Side-chain changes in a nanobody against an MPN domain-containing protein

The starting design was a 119-residue nanobody (VHH) that sat across a helix and the neighbouring loops of its target, an MPN domain-containing protein. All structures and binding outcomes here are computed predictions, not measurements.

Target sequence: MGKLIIPIDIATKVLGYVKEKFPEESCGLLAGFDNKVTIEIPITNQLHSPIKYFMDPMELFKALEKIETLKLDLLGIFHSHPKGPPRPSETDIKEFLYPEVATIICYPESNNWKMKAFLIEHDCYTEMELVIG

Starting design: QVQLVESGGGLVQAGGSLRLSCAASGSGTSNSIQGWYRQAPGKQRELVATILRNGSTTYADSVKGRFTISRDNAKNTVYLQMNSLKPEDTAVYYCRHLEVPNRRVEPYWGQGTQVTVSS

Modelled complex:
Amino acid sequence: MGKLIIPIDIATKVLGYVKEKFPEESCGLLAGFDNKVTIEIPITNQLHSPIKYFMDPMELFKALEKIETLKLDLLGIFHSHPKGPPRPSETDIKEFLYPEVATIICYPESNNWKMKAFLIEHDCYTEMELVIG
Amino acid sequence: QVQLVESGGGLVQAGGSLRLSCAASGSGTSNSIQGWYRQAPGKQRELVATILRNGSTTYADSVKGRFTISRDNAKNTVYLQMNSLKPEDTAVYYCRHLEVPNRRVEPYWGQGTQVTVSS
Repeated sequence: MGKLIIPIDIATKVLGYVKEKFPEESCGLLAGFDNKVTIEIPITNQLHSPIKYFMDPMELFKALEKIETLKLDLLGIFHSHPKGPPRPSETDIKEFLYPEVATIICYPESNNWKMKAFLIEHDCYTEMELVIG
Repeated sequence: QVQLVESGGGLVQAGGSLRLSCAASGSGTSNSIQGWYRQAPGKQRELVATILRNGSTTYADSVKGRFTISRDNAKNTVYLQMNSLKPEDTAVYYCRHLEVPNRRVEPYWGQGTQVTVSS
């Protein structure tokens, strides 16, 4: 179980995006190489819901093609929990279909937004080391 | 590896219908997104319909209400029902399959099937 490295400029963009979409859950992809993220790809939450997300399938399709064209790996899938908790929900765990891809939960804490990373496998999750820098 | 074979194309009068099929064979995963692209002469490829493993579907605005994507998992086959066809639907239609087996996106294409809609 390795660590995920997100450069500060990318983390700032993701957190800015999820803050802007509040109170709706927002989502997107993180791609890169050697567990270091090099690009964030926001994707419309088709549900426009504060408690559930579902990535727009057409945007997801095109985002995956972009990742392949750039010869990158899909390193993470992020989404926000505007009301917490800062952990995967039962739905997140049950519907997760991307083995070895990290789940990044963006959540508010006091007046700031933060992120945590998880690996989801066989109806459970473990927290993954996340390095922002 | 995955092999995709399209069928069901042809010549049809405007207002008519066609049903395209895309049969998948070979080693696949359940972690896939399937869809249909089309490419008219001199145009860029257009993604017209997608279906996720959970059955959720999405359509380009140009085909909403006229096209329906569906899947038969027992046959490993994806369908595109095209109703109320227009001359501007004339294109080669390609089946598309995206898998993500180990964080690496693996795209697959069929060879395409021609759809020609006459006025």

Residues are numbered sequentially along each chain, not by an antibody scheme. Binder I33, Y37, L47, T50, R96 and L98 surrounded F61 on the target helix, while Y37 and R96 also made polar contacts with target E65. On one side, CDR2 covered target F54, P57 and M58. On the other, CDR3 lay against target L64, I67 and E68 and reached the strand carrying L74. This design was the first template, and a variant replaced the template only when predicted to bind better.

1. With I33W/L98N applied to the binder, predicted binding went down sharply. I33 in CDR1 had rested against target L60 and F61, and L98 in CDR3 against target F61, L64 and E65. W33 only grazed target Y98, and N98 only grazed target L64. Together, a bulky ring and a polar amide probably spoiled the hydrophobic fit around the helix.

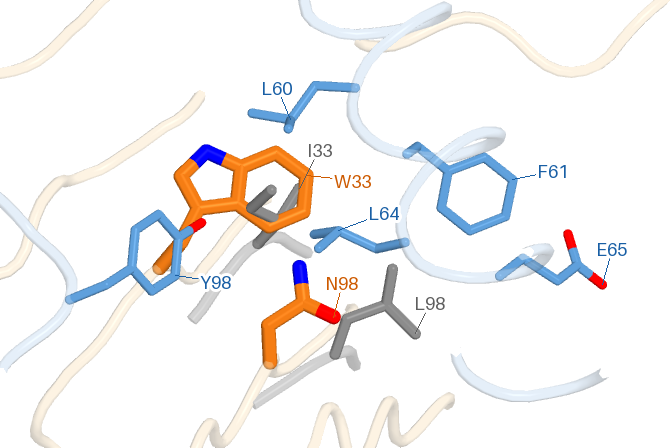
I33W/L98N with target L60, F61, L64, E65 and Y98, showing old side chains in gray, new ones in orange and target residues in blue. Here and below, any dashes link polar atoms that lie close in one sampled model; the description keeps to bonds found in a majority of the models.

2. According to the model, I33F/L98I likely had little effect on binding. Both new side chains remained hydrophobic and kept contact with target F61, and I98 also met target L64. Position 33 lost target L60, position 98 lost target E65, and packing on target M58 and K62 thinned. Keeping the central phenylalanine covered may have sufficed. The template was unchanged.

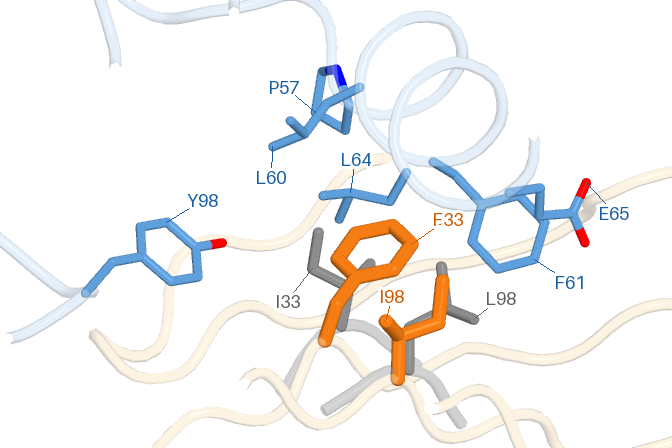
I33F/L98I with target P57, L60, F61, L64, E65 and Y98.

3. When Q34T/L98I was made, binding was predicted to be better. Like the leucine, I98 lay against target F61, L64 and E65, while position 34 in CDR1 only brushed F61 before and after. Binder R96 gained packing against target E65, suggesting a subtle resettling that could not be credited to either change alone. Both were carried forward.

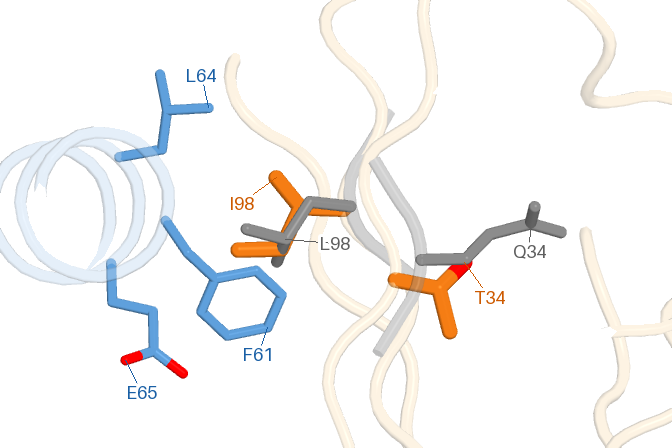
Q34T/L98I with target F61, L64 and E65.

4. Against the new template, S56H/V105I lost on predicted binding. Position 56 in CDR2 still met target F54, and position 105 in CDR3 still met target L64, I67 and E68. Either larger side chain might have fitted less comfortably, but the unchanged contacts did not explain the loss.

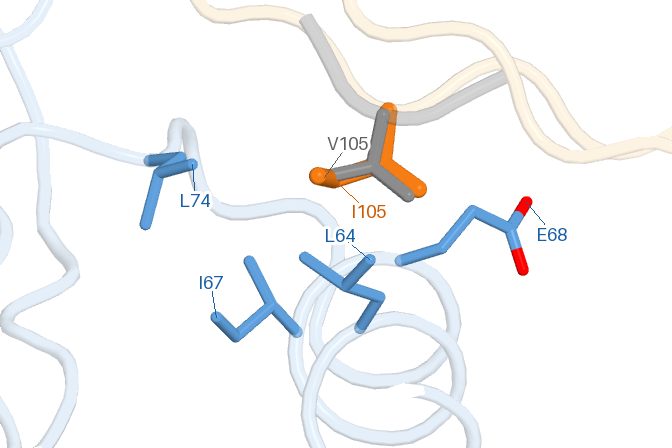
V105I with target L64, I67, E68 and L74.

5. After S56N, the modelled interface was plausibly as stable as before. Asparagine lay against target F54 as serine had, so this CDR2 position appeared to accept either small polar residue. The template kept S56.

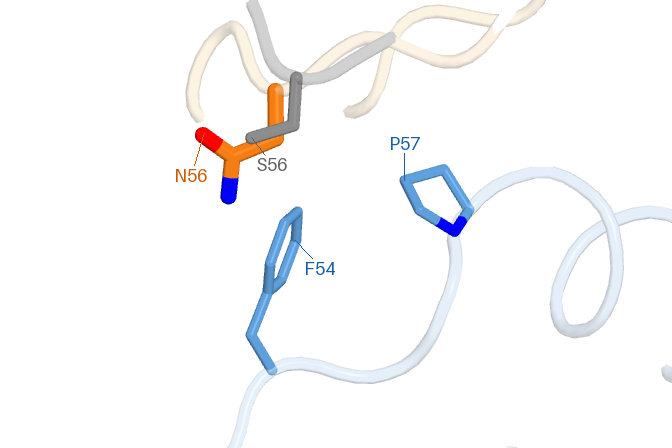
S56N with target F54 and P57.

6. For V105K, the prediction was that binding deteriorated greatly. Valine had sat against target L64, I67 and E68, whereas lysine hardly reached E68. Binder R96 and R103 formed new salt bridges with target E68 and E100, respectively, but R103 lost its hydrogen bonds to target N35 and L74. A charge on this largely hydrophobic patch probably displaced CDR3.

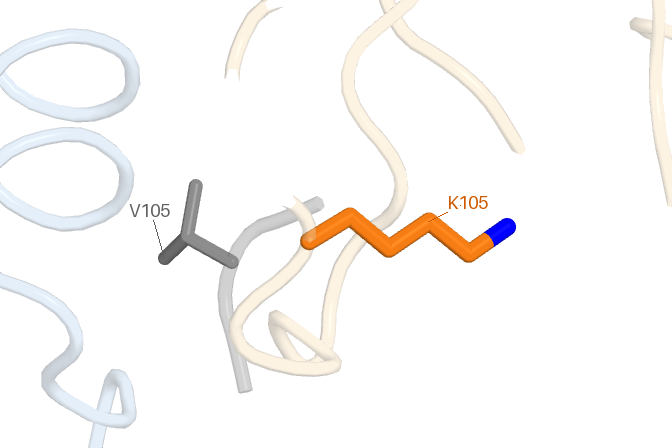
V105K, with the earlier binder laid onto the new pose and no target residue near enough to draw.

7. With R103E applied, expected binding dropped steeply. R103 in CDR3 had hydrogen-bonded to target N35, paired backbone to backbone with target L74, and rested on target L75, E100 and V101. The variant could not be placed reliably, so its contacts were unknown. Repulsion between the new glutamate and target D73 and E100 was one possible cause.

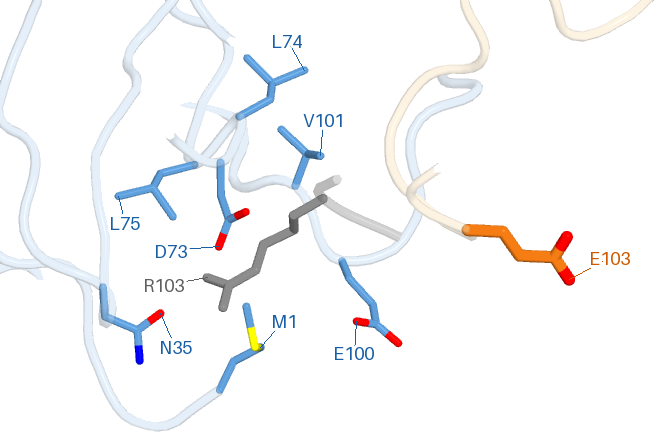
R103E laid onto the earlier design's pose, with target M1, N35, D73, L74, L75, E100 and V101.

8. The model indicated that P107K likely diminished binding. Proline in CDR3 had leaned on target E68. Lysine kept that contact, added a salt bridge to it and reached target E65. These gains may not have repaid the loss of proline's backbone rigidity, since exposed salt bridges often contribute little.

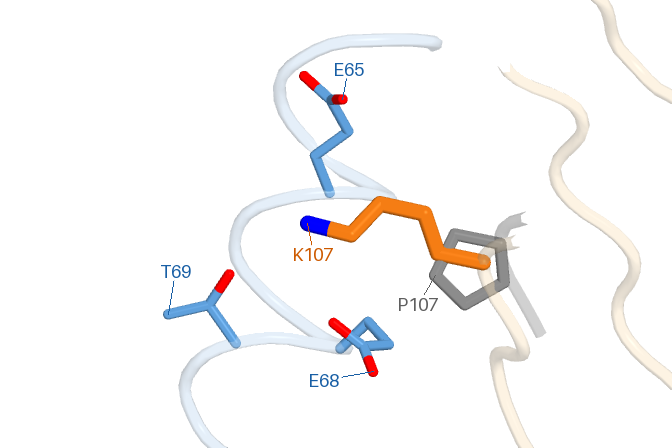
P107K with target E65, E68 and T69.

9. Once N31F was made, the computed binding was better. In the template, this CDR1 asparagine had touched target L97 and Y98. Phenylalanine kept both and extended to target L60 and L64, while binder I33 picked up target P57. The ring appeared to fill a hydrophobic space between the target's loop and helix. F31 entered the template.

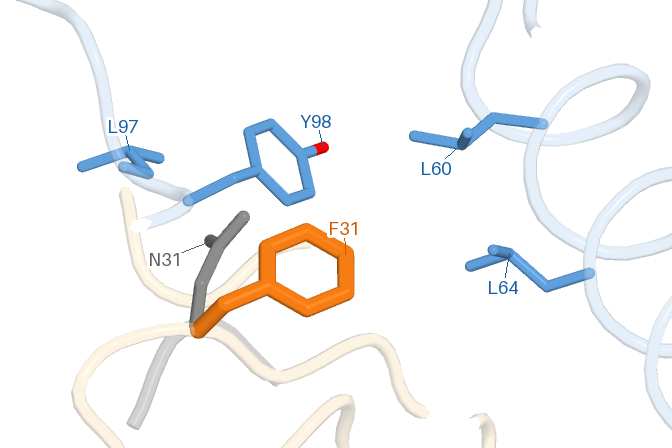
N31F with target L60, L64, L97 and Y98.

10. Compared with that template, R96Q was predicted to lose on binding. The CDR3 arginine had lain against target F61 and E65 and formed a salt bridge with E65, whereas glutamine offered only a hydrogen bond to E65. Binder F31, I33 and Y37 also lost some packing. Both the charge and the long side chain of arginine seemed useful here.

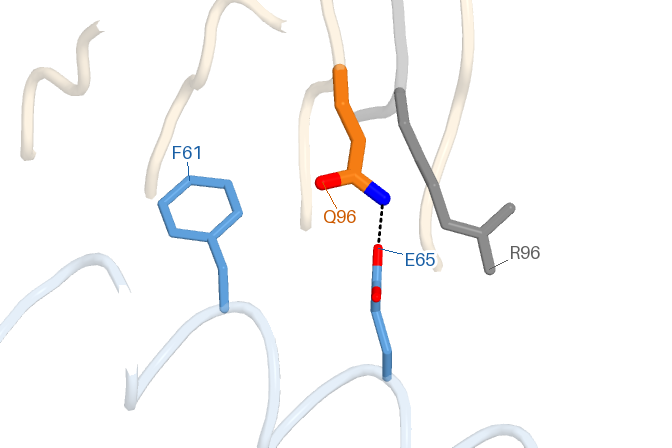
R96Q with target F61 and E65.

11. The interface modelled after I33M was plausibly less stable. Methionine kept isoleucine's contacts with target P57 and F61 and added L60, but binder Y37 no longer packed against target E65. A flexible chain may have supported this region less well than the branched isoleucine, despite its longer reach.

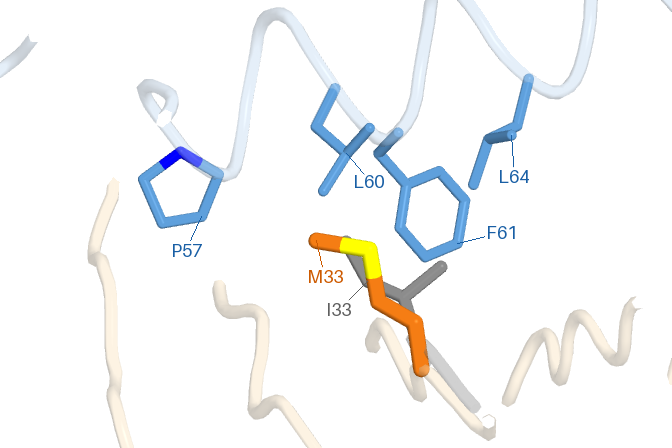
I33M with target P57, L60, F61 and L64.

12. The result for L52R was a large deterioration in predicted binding. The CDR2 leucine had covered target F54 and P57, but arginine only skimmed target F54 and Y98, and binder T50 lost contact with target M58. A long, charged side chain apparently did not suit this nonpolar surface.

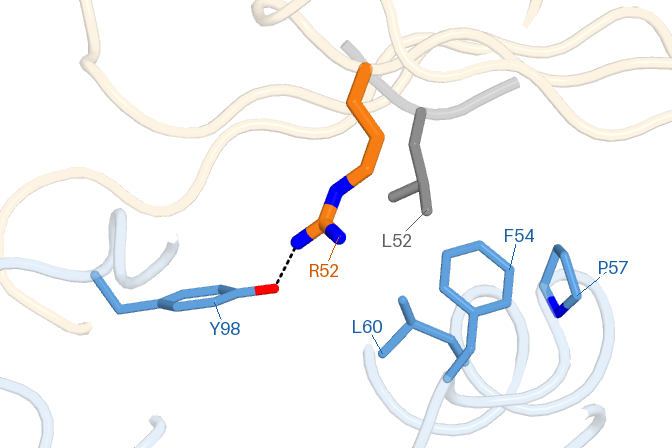
L52R with target F54, P57, L60 and Y98.

13. With T58A applied, predicted binding went up. Alanine in CDR2 touched target P57 and M58 just as threonine had, so the contacts did not account for the gain. Removing a hydroxyl and some bulk beside nonpolar residues may have eased the fit. A58 was carried forward.

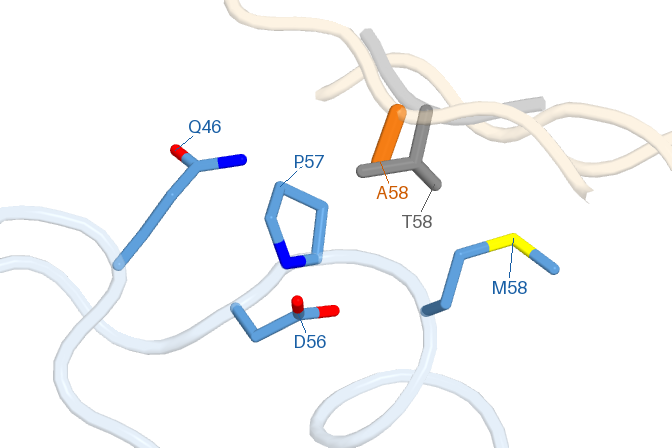
T58A with target Q46, D56, P57 and M58.

14. By the model's account, L52T likely left binding about the same. Threonine retained target P57 but gave up F54, and binder F31 lost target L64. Read alongside L52R, this suggested that position 52 tolerated a small neutral residue far more readily than a long charged one. L52 stayed in the template.

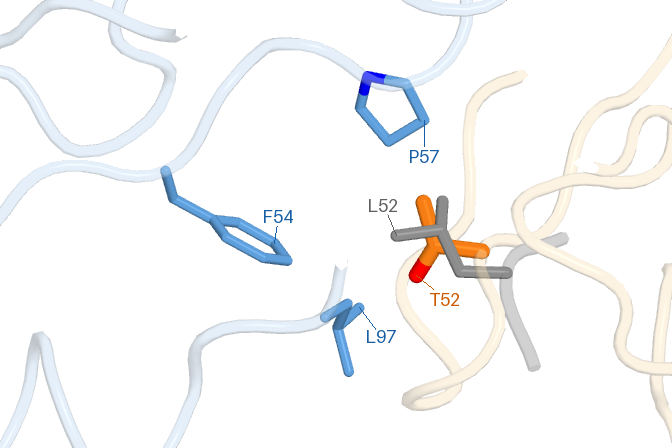
L52T with target F54, P57 and L97.

15. When T34I was made, binding was expected to be far poorer. Both residues made only glancing contact with target F61, and binder F31 lost target L64, which hardly explained so large an effect. Position 34 may have acted indirectly, by shaping how CDR1 was presented.

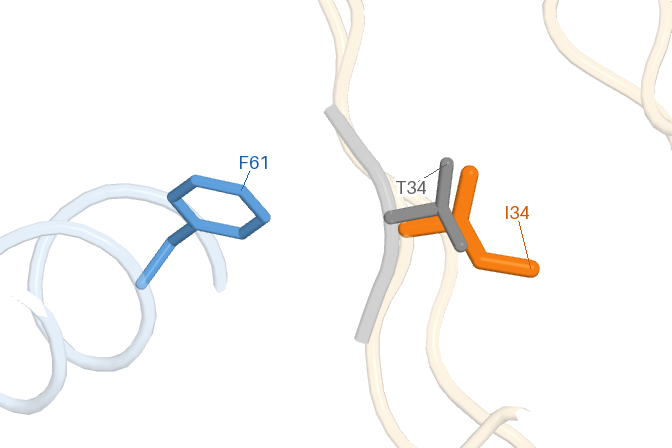
T34I with target F61.

16. Against the template, P107H lost on computed binding. Histidine met target E68 as proline had, leaving no obvious cause in the contacts. Because lysine had also fared worse here, proline's value plausibly lay in constraining the end of CDR3.

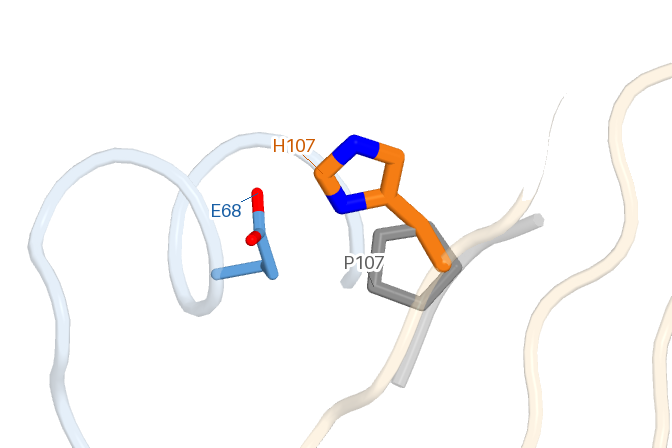
P107H with target E68.

17. After F31H, the predicted interface was less stable. Phenylalanine had nestled against target L64, L97 and Y98, while histidine held no consistent contact. New contacts from binder L52 to target L60 and from binder R53 to target L97 evidently did not compensate. The site seemed to favor hydrophobicity rather than simply a ring.

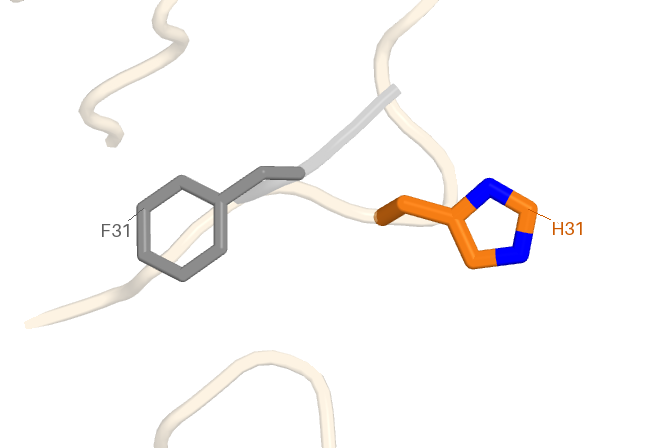
F31H, with the earlier binder superposed on the new pose and no target residue close enough to show.

18. For R103V, predicted binding held steady. Valine lost the hydrogen bond to target N35 and contact with target V101, but kept the backbone pairing with target L74 and lay against target D73, L74 and E100. Binder N102 also reached target E100. The backbone pairing therefore appeared to matter more than the positive charge. The template retained R103.

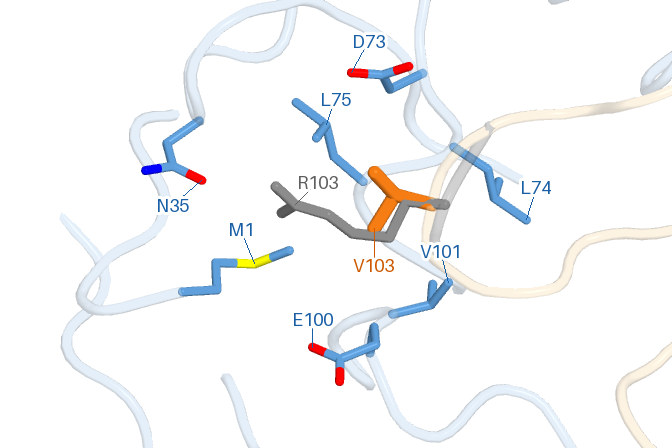
R103V with target M1, N35, D73, L74, L75, E100 and V101.

The best design overall was variant 13, which carried N31F/Q34T/T58A/L98I. It was predicted to bind far better than the starting design, and its interface was modelled with confidence.

Final design: QVQLVESGGGLVQAGGSLRLSCAASGSGTSFSITGWYRQAPGKQRELVATILRNGSTAYADSVKGRFTISRDNAKNTVYLQMNSLKPEDTAVYYCRHIEVPNRRVEPYWGQGTQVTVSS

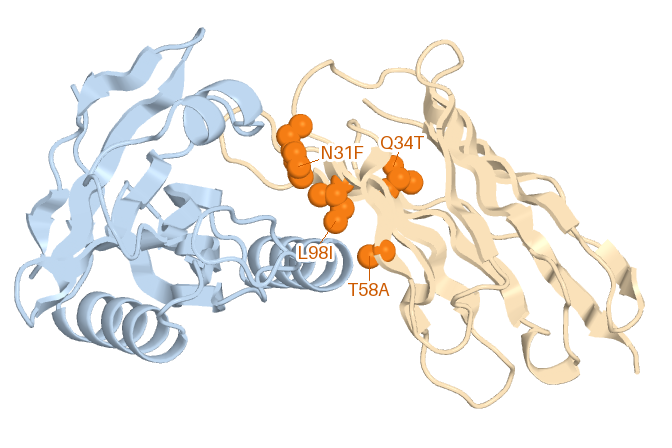
The whole final complex, with the target in pale blue, the binder in pale orange and side chains that differ from the start as orange spheres.

Overall, the predictions favored close hydrophobic coverage of target F61 and L64. In the binder, this meant phenylalanine at 31 and branched aliphatic residues at 33, 98 and 105, beside an arginine at 96 paired with target E65. Binder Y37, L47 and T50 also lined the helix but were never varied. Alanine was preferred to threonine at 58, threonine to isoleucine at 34, and proline to lysine or histidine at 107.

The predictions allowed more freedom at binder positions 52 (leucine or threonine), 56 (serine or asparagine) and 103, where arginine and valine both kept the backbone pairing with target L74. They argued against positive charge at 52 or 105, negative charge at 103, histidine at 31, methionine at 33, glutamine at 96 and the combination I33W/L98N. Added contacts alone did not ensure better predicted binding, which seemed to depend on matching the local surface while preserving the shape of the binder's loops.